The target was a bacterial universal stress protein.

Target sequence: MLKKEIKHILAPVDESSRSHRVVERAIEMAETFQAKLILLHVRQKVPDILGEPYYQKVLNQYMEKAEMITAPLKKLIEESGVAHEVLILEGDPAEAIIDAAGDEKCDLIVMGTRGLTNFQGMALGSVSHKVIHVMDLMILLVP

Starting nanobody, numbered sequentially along the chain like the target: QVQLQESGGGLVQPGGSLRLSCAASGTIISKVRVGWYRQAPGKERELVASIYSSGSLLYAESVEGRFTISRDNVKNTLYLQMNSLKPEDTAMYYCRDYDSESWGQGTQVTVSS

Modelled complex:
């Protein structure tokens, strides 16, 4: 019987209130498996059509928002003593999660269930739905 | 055989700008992850920025907001636009193809201090 070894855990987060719970569960998994936790946030690209100075203004706002989202979560992970890294990617959330999981050789993704319990066409074109259908690794969904 | 040729380095004053280019052959940069690394004297080579085949971008914290990675798929060329350059950006800059794990020979960027 082959034992699955969990060495790298990806925790994608956004501005939602459930991101704190996602990180708490990811910390528990990282402690249990003695794994490295990768905190991932994906910010949207600034629209290419914007000219200066508006392009730089919007970019600065997106960067500040990303810091506001990740800083308290990073602090939570730091306090736990779990080995970790913070990644901020720019792009489509689902594609960026898939890219990061591959690049970081992740064995487990811990992510929110947003949209899964409320099956509606618009809500369920969501990041979680796409990641579940594409990835062939273990995914822990946090309600 | 993958070949990567960097260009565009030089001497620049603090606050200045440079645009690095990496001409690629033997690989199709739109289908692989490609990126820029740098190595300052006495330091290890570090990631500066990369672009995934999907178009996702990754920047090192130290350069985010100042540097922009892009690619021209027709010319098969990777770019790094470096604005607001600082003395700590002084390094040899390398292009990398992640699929073949190939590196270019590098281009020197020196920000006068």
């Amino acid at each position: 019987m082959l034992k699955k070894e969990i060495k790298h855990i990806l925790a994608p987060v956004d501005e939602s209130s459930r991101s704190h719970r996602v990180v708490e569960r990811a910390i528990e998994m990282a402690e249990t498996f003695q794994a490295k936790l990768i905190l991932l946030h994906v910010r949207q690209k600034v629209p290419d059509i914007l000219g200066e100075p508006y392009y730089q203004k919007v970019l600065n706002q997106y960067m500040e928002k990303a810091e506001m989202i990740t800083a308290p979560l990073k602090k939570l992970i730091e306090e736990s003593g779990v080995a970790h890294e913070v990644l901020i990617l720019e792009g489509d959330p689902a594609e960026a999660i898939i890219d990061a999981a591959g690049d970081e050789k992740c064995d487990l993704i811990v992510m929110g269930t947003r949209g899964l319990t409320n099956f509606q066409g618009m809500a369920l074109g969501s990041v979680s739905h796409k990641v579940i259908h594409v990835m062939d690794l273990m995914i822990l969904l946090v309600p | 055989q993958v070949q990567l040729q960097e260009s565009g380095g030089g001497l620049v004053q603090p606050g200045g700008s440079l645009r690095l280019s990496c001409a690629a052959s033997g690989t199709i940069i739109s289908k692989v992850r490609v990126g820029w690394y740098r190595q300052a004297p006495g330091k290890e080579r570090e990631l500066v920025a990369s672009i995934y085949s999907s178009g996702s971008l990754l920047y090192a914290e130290s350069v985010e907001g100042r540097f922009t990675i892009s690619r021209d798929n027709v010319k098969n060329t990777l770019y790094l636009q470096m604005n607001s350059l600082k003395p700590e950006d002084t390094a040899m800059y390398y292009c990398r193809d992640y699929d073949s794990e190939s590196w270019g020979q590098g281009t020197q960027v020196t920000v006068s201090s």

All structures and changes in binding described here came from computational prediction, and none was measured in the laboratory.

## Mutant 1: L57P

Scoring of L57P against the target placed its predicted binding far below that of the starting nanobody, the initial working design. L57, in the binder's CDR2 loop, had packed against E90 on a target strand and formed a backbone-to-backbone hydrogen bond with it. With proline there, no reliable complex could be modelled. Proline lacks an amide hydrogen and restricts backbone geometry, so it probably disrupted this pairing.

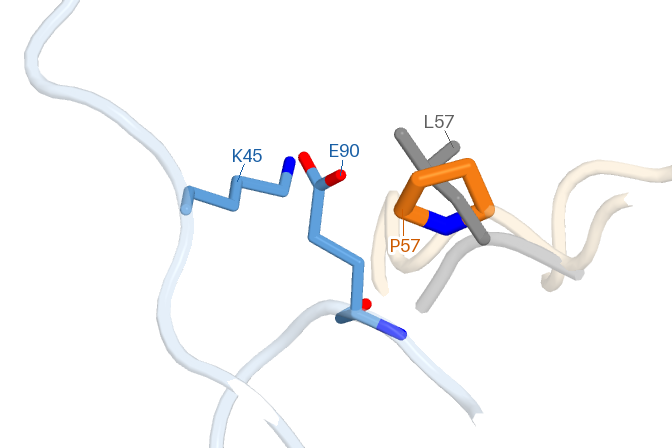
L57P, overlaid on the earlier pose, is shown near target K45 and E90, with the old side chain gray, the new one orange and target residues blue. Throughout, dashed lines are the polar contacts of just the one model drawn; the text goes by what most predictions agree on, which may be fewer bonds.

## Mutant 2: R33E

With R33E, recognition of the target was predicted to deteriorate sharply. R33 in CDR1 had formed a salt bridge with D103 on a target helix, and the mutant had no convincing placement. Reversing the charge presumably turned an attraction between the two side chains into repulsion.

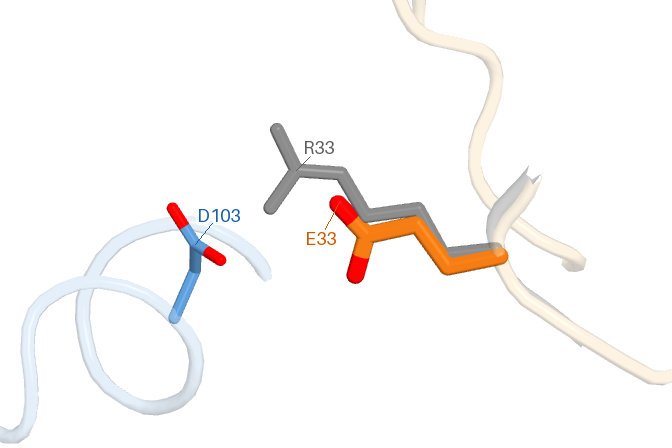
R33E is overlaid on the earlier pose beside target D103.

## Mutant 3: Y52L/L57N/Y59F

In predicted binding, Y52L/L57N/Y59F was severely impaired. All three positions lay in CDR2, where Y52 had rested against target L89, D99 and D103, L57 had paired with E90, and Y59 had only grazed R43 and E90. The mutant could not be positioned with confidence. Losing the broad aromatic ring at 52 or the hydrophobic side chain at 57 could have been costly, but the effects could not be separated.

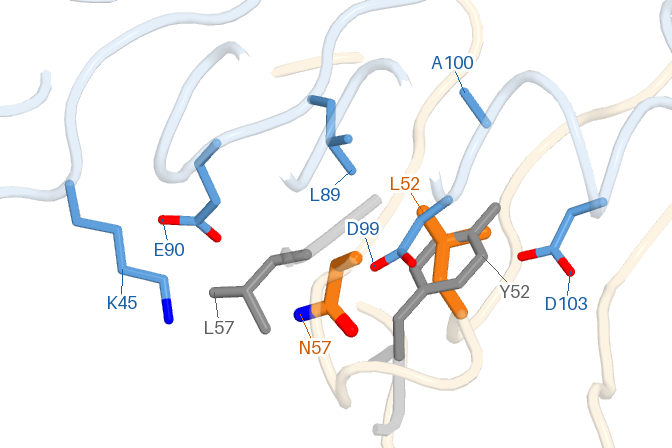
Y52L and L57N are shown with target K45, L89, E90, D99, A100 and D103.

## Mutant 4: S54D

S54D ranked far below the working design in predicted binding. The hydroxyl of S54 in CDR2 suited its partner, target D99, with which it had formed a hydrogen bond. An aspartate carboxylate cannot normally donate such a bond, and it would bring negative charge toward an already acidic helix. This probably explained why no dependable pose emerged.

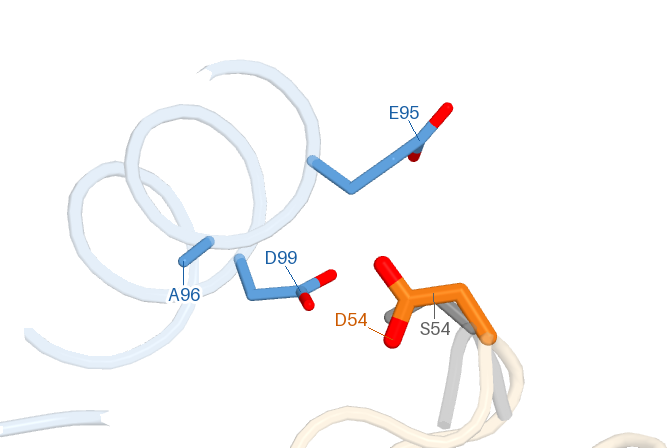
S54D is overlaid on the earlier pose near target E95, A96 and D99.

## Mutant 5: S56R

When S56R was made, modelled recognition of the target fell steeply. S56 in CDR2 had also been hydrogen-bonded to target D99. Although arginine might seem a natural partner for an aspartate, the mutant gave no trustworthy complex. A likely reason was size: a long side chain may not fit where a short serine had approached the helix closely.

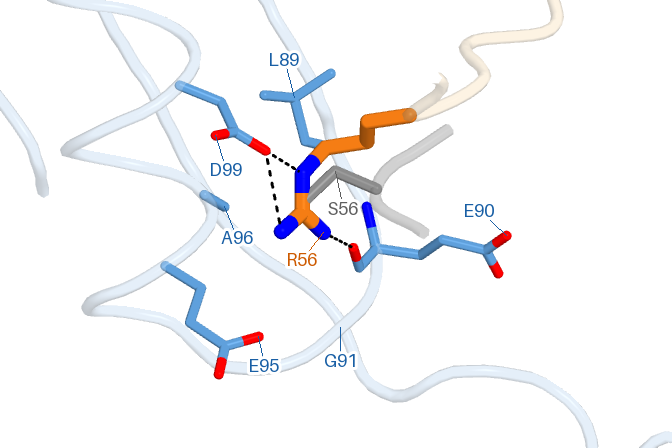
S56R is shown among target L89, E90, G91, E95, A96 and D99.

## Mutant 6: R33I/S56R/Y59W

Binding of R33I/S56R/Y59W was computed to be greatly impaired, and its position on the target was uncertain. The mutations removed the charge that had paired with target D103, replaced a serine bonded to D99, and enlarged the ring that had brushed R43 and E90. Because S56R had been so damaging alone, the result said little about the other two mutations.

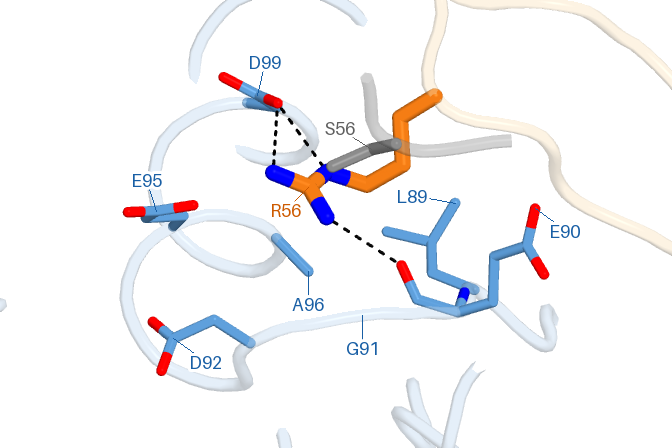
S56R from the triple mutant is shown with target L89, E90, G91, D92, E95, A96 and D99.

## Mutant 7: S53A/S56T/Y59W

The prediction for S53A/S56T/Y59W placed it above the working design. T56 kept the hydrogen bond to target D99 and added packing against L89 and A96, as might be expected of a residue that retains serine's hydroxyl and adds a methyl group. Position 53 made no persistent target contact before or after, and W59 touched R43 and E90 as lightly as tyrosine had. Framework residue E64 also came near the like charge of target E90.

The extra packing made S56T a plausible source of the gain, although it was not tested alone. All three mutations were carried into the new working design.

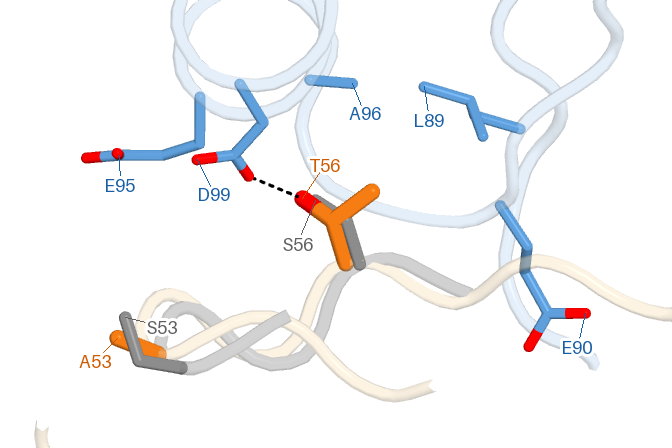
S56T and S53A are shown with target L89, E90, E95, A96 and D99.

## Mutant 8: L57I

On adding L57I, recognition of the target was predicted to improve. Like leucine, isoleucine packed against target E90 and maintained the backbone hydrogen bond with it. The differences appeared elsewhere: binder W59 gained a hydrogen bond to E90, the backbone of framework G65 gained one to target Q56, and binder E64 no longer lay close to E90.

Isoleucine branches at its beta carbon and favors an extended backbone, so it may have steadied this segment against the target strand. L57I was retained in the working design.

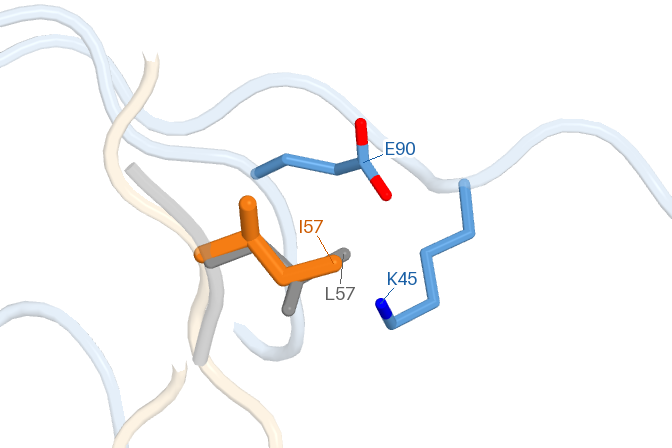
L57I is shown beside target K45 and E90.

## Mutant 9: L58M

In terms of predicted binding, L58M was essentially unchanged. L58 in CDR2 had packed against target L89, and methionine kept that contact while also reaching L87. Both side chains offer a sizeable nonpolar surface to these strand leucines, and the longer reach brought no evident benefit. The working design kept L58.

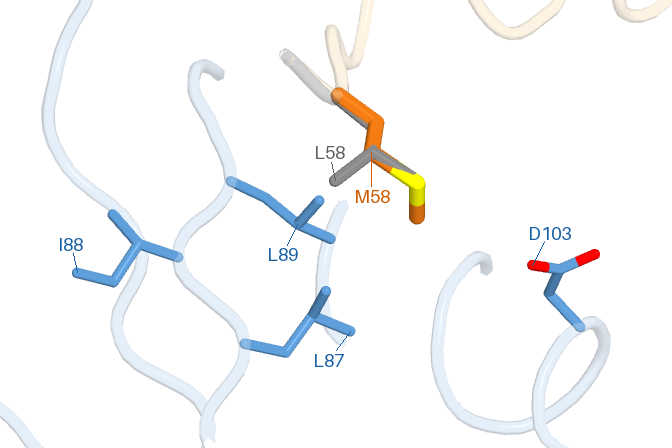
L58M is shown with target L87, I88, L89 and D103.

## Mutant 10: S54D

Introduced into the current working design, S54D again ranked far lower in predicted binding. S54 had by then been packing against target E95 as well as bonding to D99, and the aspartate mutant had no credible pose. The gains made elsewhere in CDR2 apparently could not offset a negative charge next to these acidic residues.

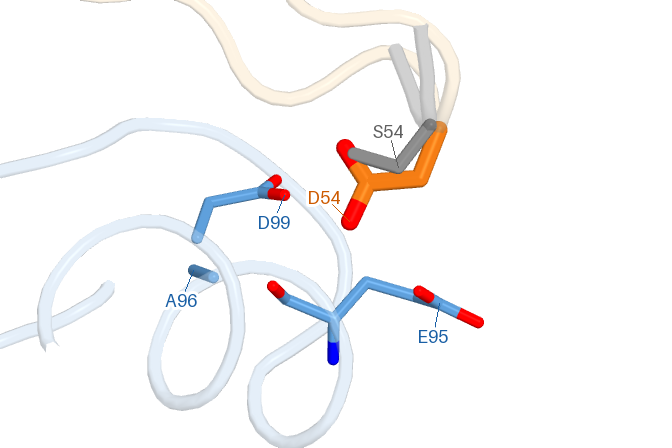
S54D is overlaid on the working design's pose near target E95, A96 and D99.

## Mutant 11: Y52F/S54R/L58V

With Y52F/S54R/L58V, recognition was predicted to deteriorate markedly. F52 still packed against target D99 and D103 and also touched L89, but it lacked the hydrogen bond that Y52 made to D103 in the working design. R54 formed a salt bridge with E95, packed against E95, I98 and D99, and bonded to D99 through its backbone, while approaching the like charge of target K130. V58 remained against L89.

Elsewhere, binder R33 gained packing on D103, and T56 gained packing on E95 and a backbone hydrogen bond to D99. However, I57 lost its packing on E90, and G65 its bond to Q56. The binder may have shifted toward the acidic helix at the expense of its other contacts. No single mutation could be blamed, but a new salt bridge had not been enough to make a better design.

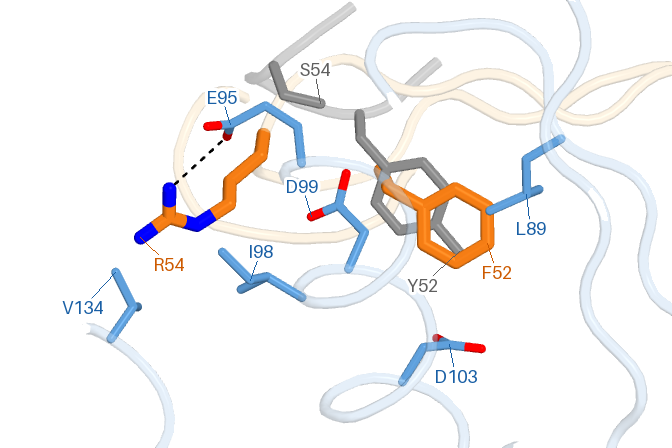
S54R and Y52F are shown with target L89, E95, I98, D99, D103 and V134.

## Mutant 12: T56L

Modelled binding of T56L was heavily impaired. T56 had combined packing against target L89 and A96 with a hydrogen bond to D99, whereas the leucine mutant could not be placed reliably. Leucine is larger and has no hydroxyl. Together with S56R, this suggested that the site required a small side chain able to bond to D99.

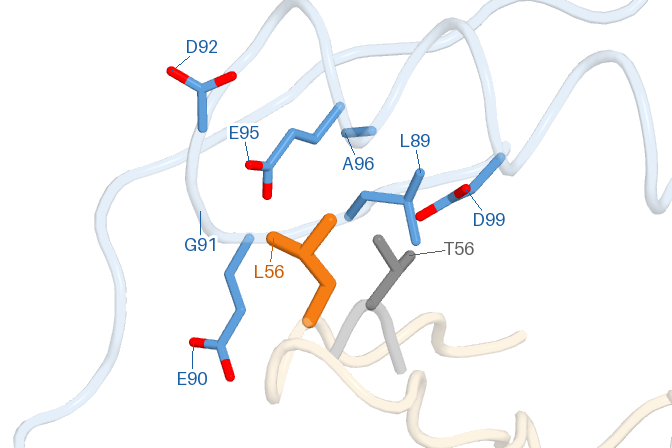
T56L is shown among target L89, E90, G91, D92, E95, A96 and D99.

## Mutant 13: L58A

Assessment of L58A put its predicted binding below that of the working design. Where leucine had packed against target L89, alanine scarcely reached it. A lone methyl group probably buried too little of this nonpolar surface.

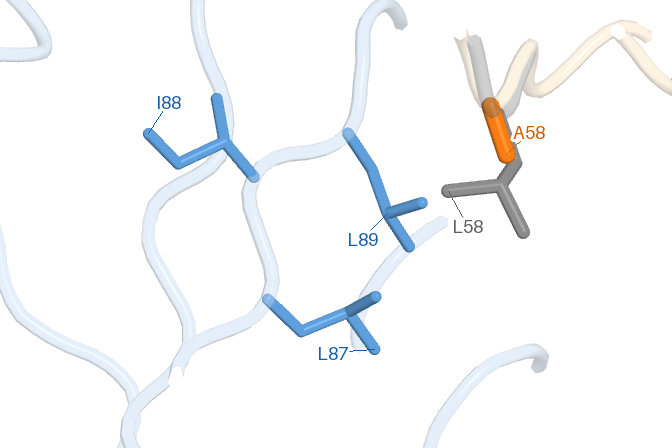
L58A is shown opposite target L87, I88 and L89.

## Mutant 14: I57K

After the mutation I57K, computed recognition of the target declined. Lysine preserved both the backbone hydrogen bond and the packing with target E90, but formed no salt bridge with it. Binder W59 exchanged its hydrogen bond to E90 for simple packing. These small differences did not clearly explain the decline, although a flexible lysine may have supported the backbone pairing less well than isoleucine.

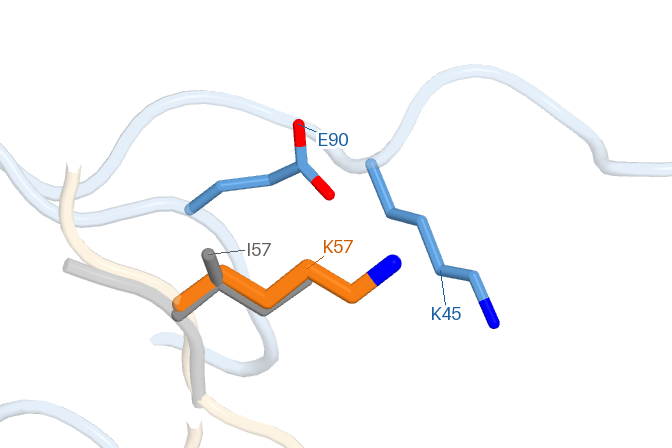
I57K is shown beside target K45 and E90.

## Mutant 15: L58D

As for L58D, its predicted binding was impaired. Aspartate still lay against target L89, as leucine had, but now presented a charged group to a hydrocarbon side chain. Binder E64 also moved near the like charge of target E90. Taken with the alanine and methionine mutants, the result suggested that position 58 needed both bulk and nonpolar character.

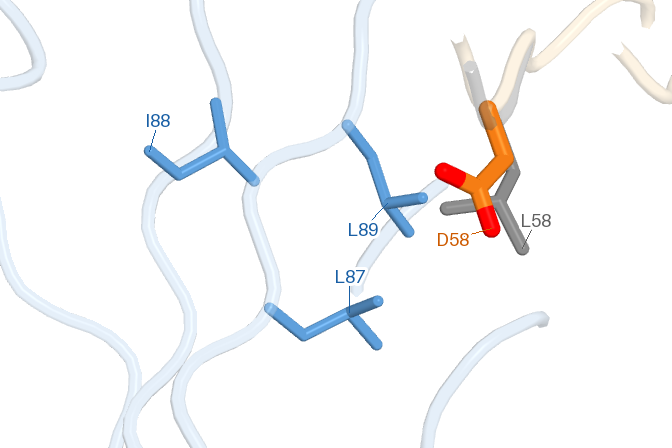
L58D is shown opposite target L87, I88 and L89.

## Mutant 16: W59Y

W59Y, which restored the original residue, ranked above the working design in predicted binding. W59 had been hydrogen-bonded to target E90, while tyrosine only skimmed R43 and E90, so the contacts did not account for the improvement. The result hinted that the gain in mutant 7 had come from S53A, S56T or both, although position 57 had changed in the meantime. W59Y was kept.

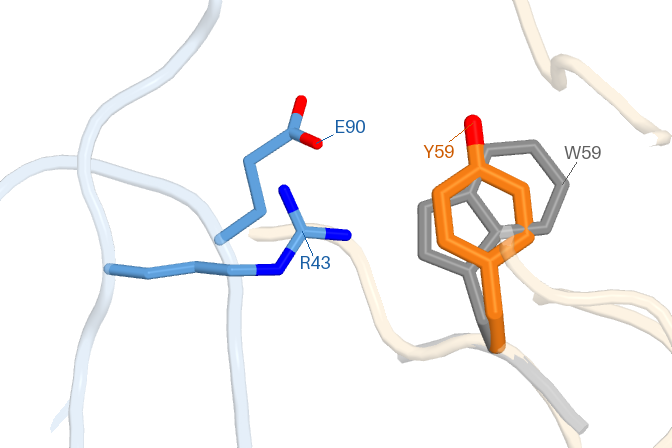
W59Y is shown near target R43 and E90.

## What the predictions favored

The best design overall carried S53A/S56T/L57I. Its complex was modelled with confidence, and its predicted binding was far better than that of the starting nanobody.

Final sequence: QVQLQESGGGLVQPGGSLRLSCAASGTIISKVRVGWYRQAPGKERELVASIYASGTILYAESVEGRFTISRDNVKNTLYLQMNSLKPEDTAMYYCRDYDSESWGQGTQVTVSS

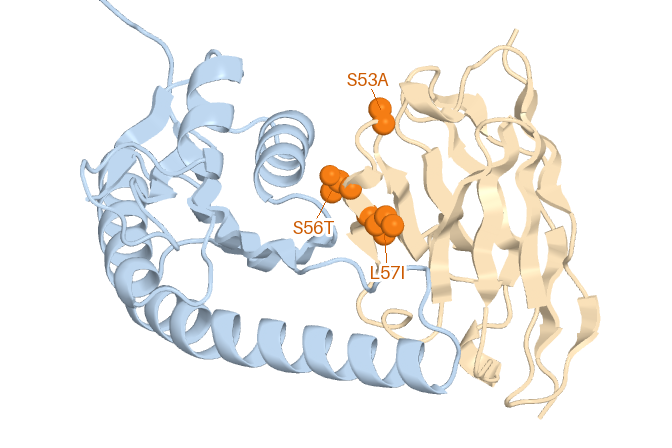
The whole final complex is shown with the target pale blue, the binder pale orange and side chains that differ from the start as orange spheres.

CDR2 carried most of the modelled interface, spanning an acidic helix and a neighboring strand of the target. Against the helix, the predictions favored small hydroxyl-bearing residues, S54 and T56, bonded to D99, with T56 also packing against L89 and A96. They favored a positive charge at binder position 33, opposite D103. Y52 packed against this helix and bonded to D103, although it was never varied alone.

Against the strand, the predictions favored isoleucine at 57, its backbone paired with target E90, and leucine or methionine at 58, covering L87 and L89. Tyrosine was preferred to tryptophan at 59, and A53 had no demonstrated role. In the framework, E64 formed a salt bridge with target R43 and packed against M63, while the G65 backbone bonded to Q56, but neither position was mutated.

The predictions argued against acidic residues at 33 and 54, large side chains at 56, proline or lysine at 57, and very small or acidic residues at 58. On this acidic surface, they favored close fit and well-placed hydrogen bonds over simply adding positive charge.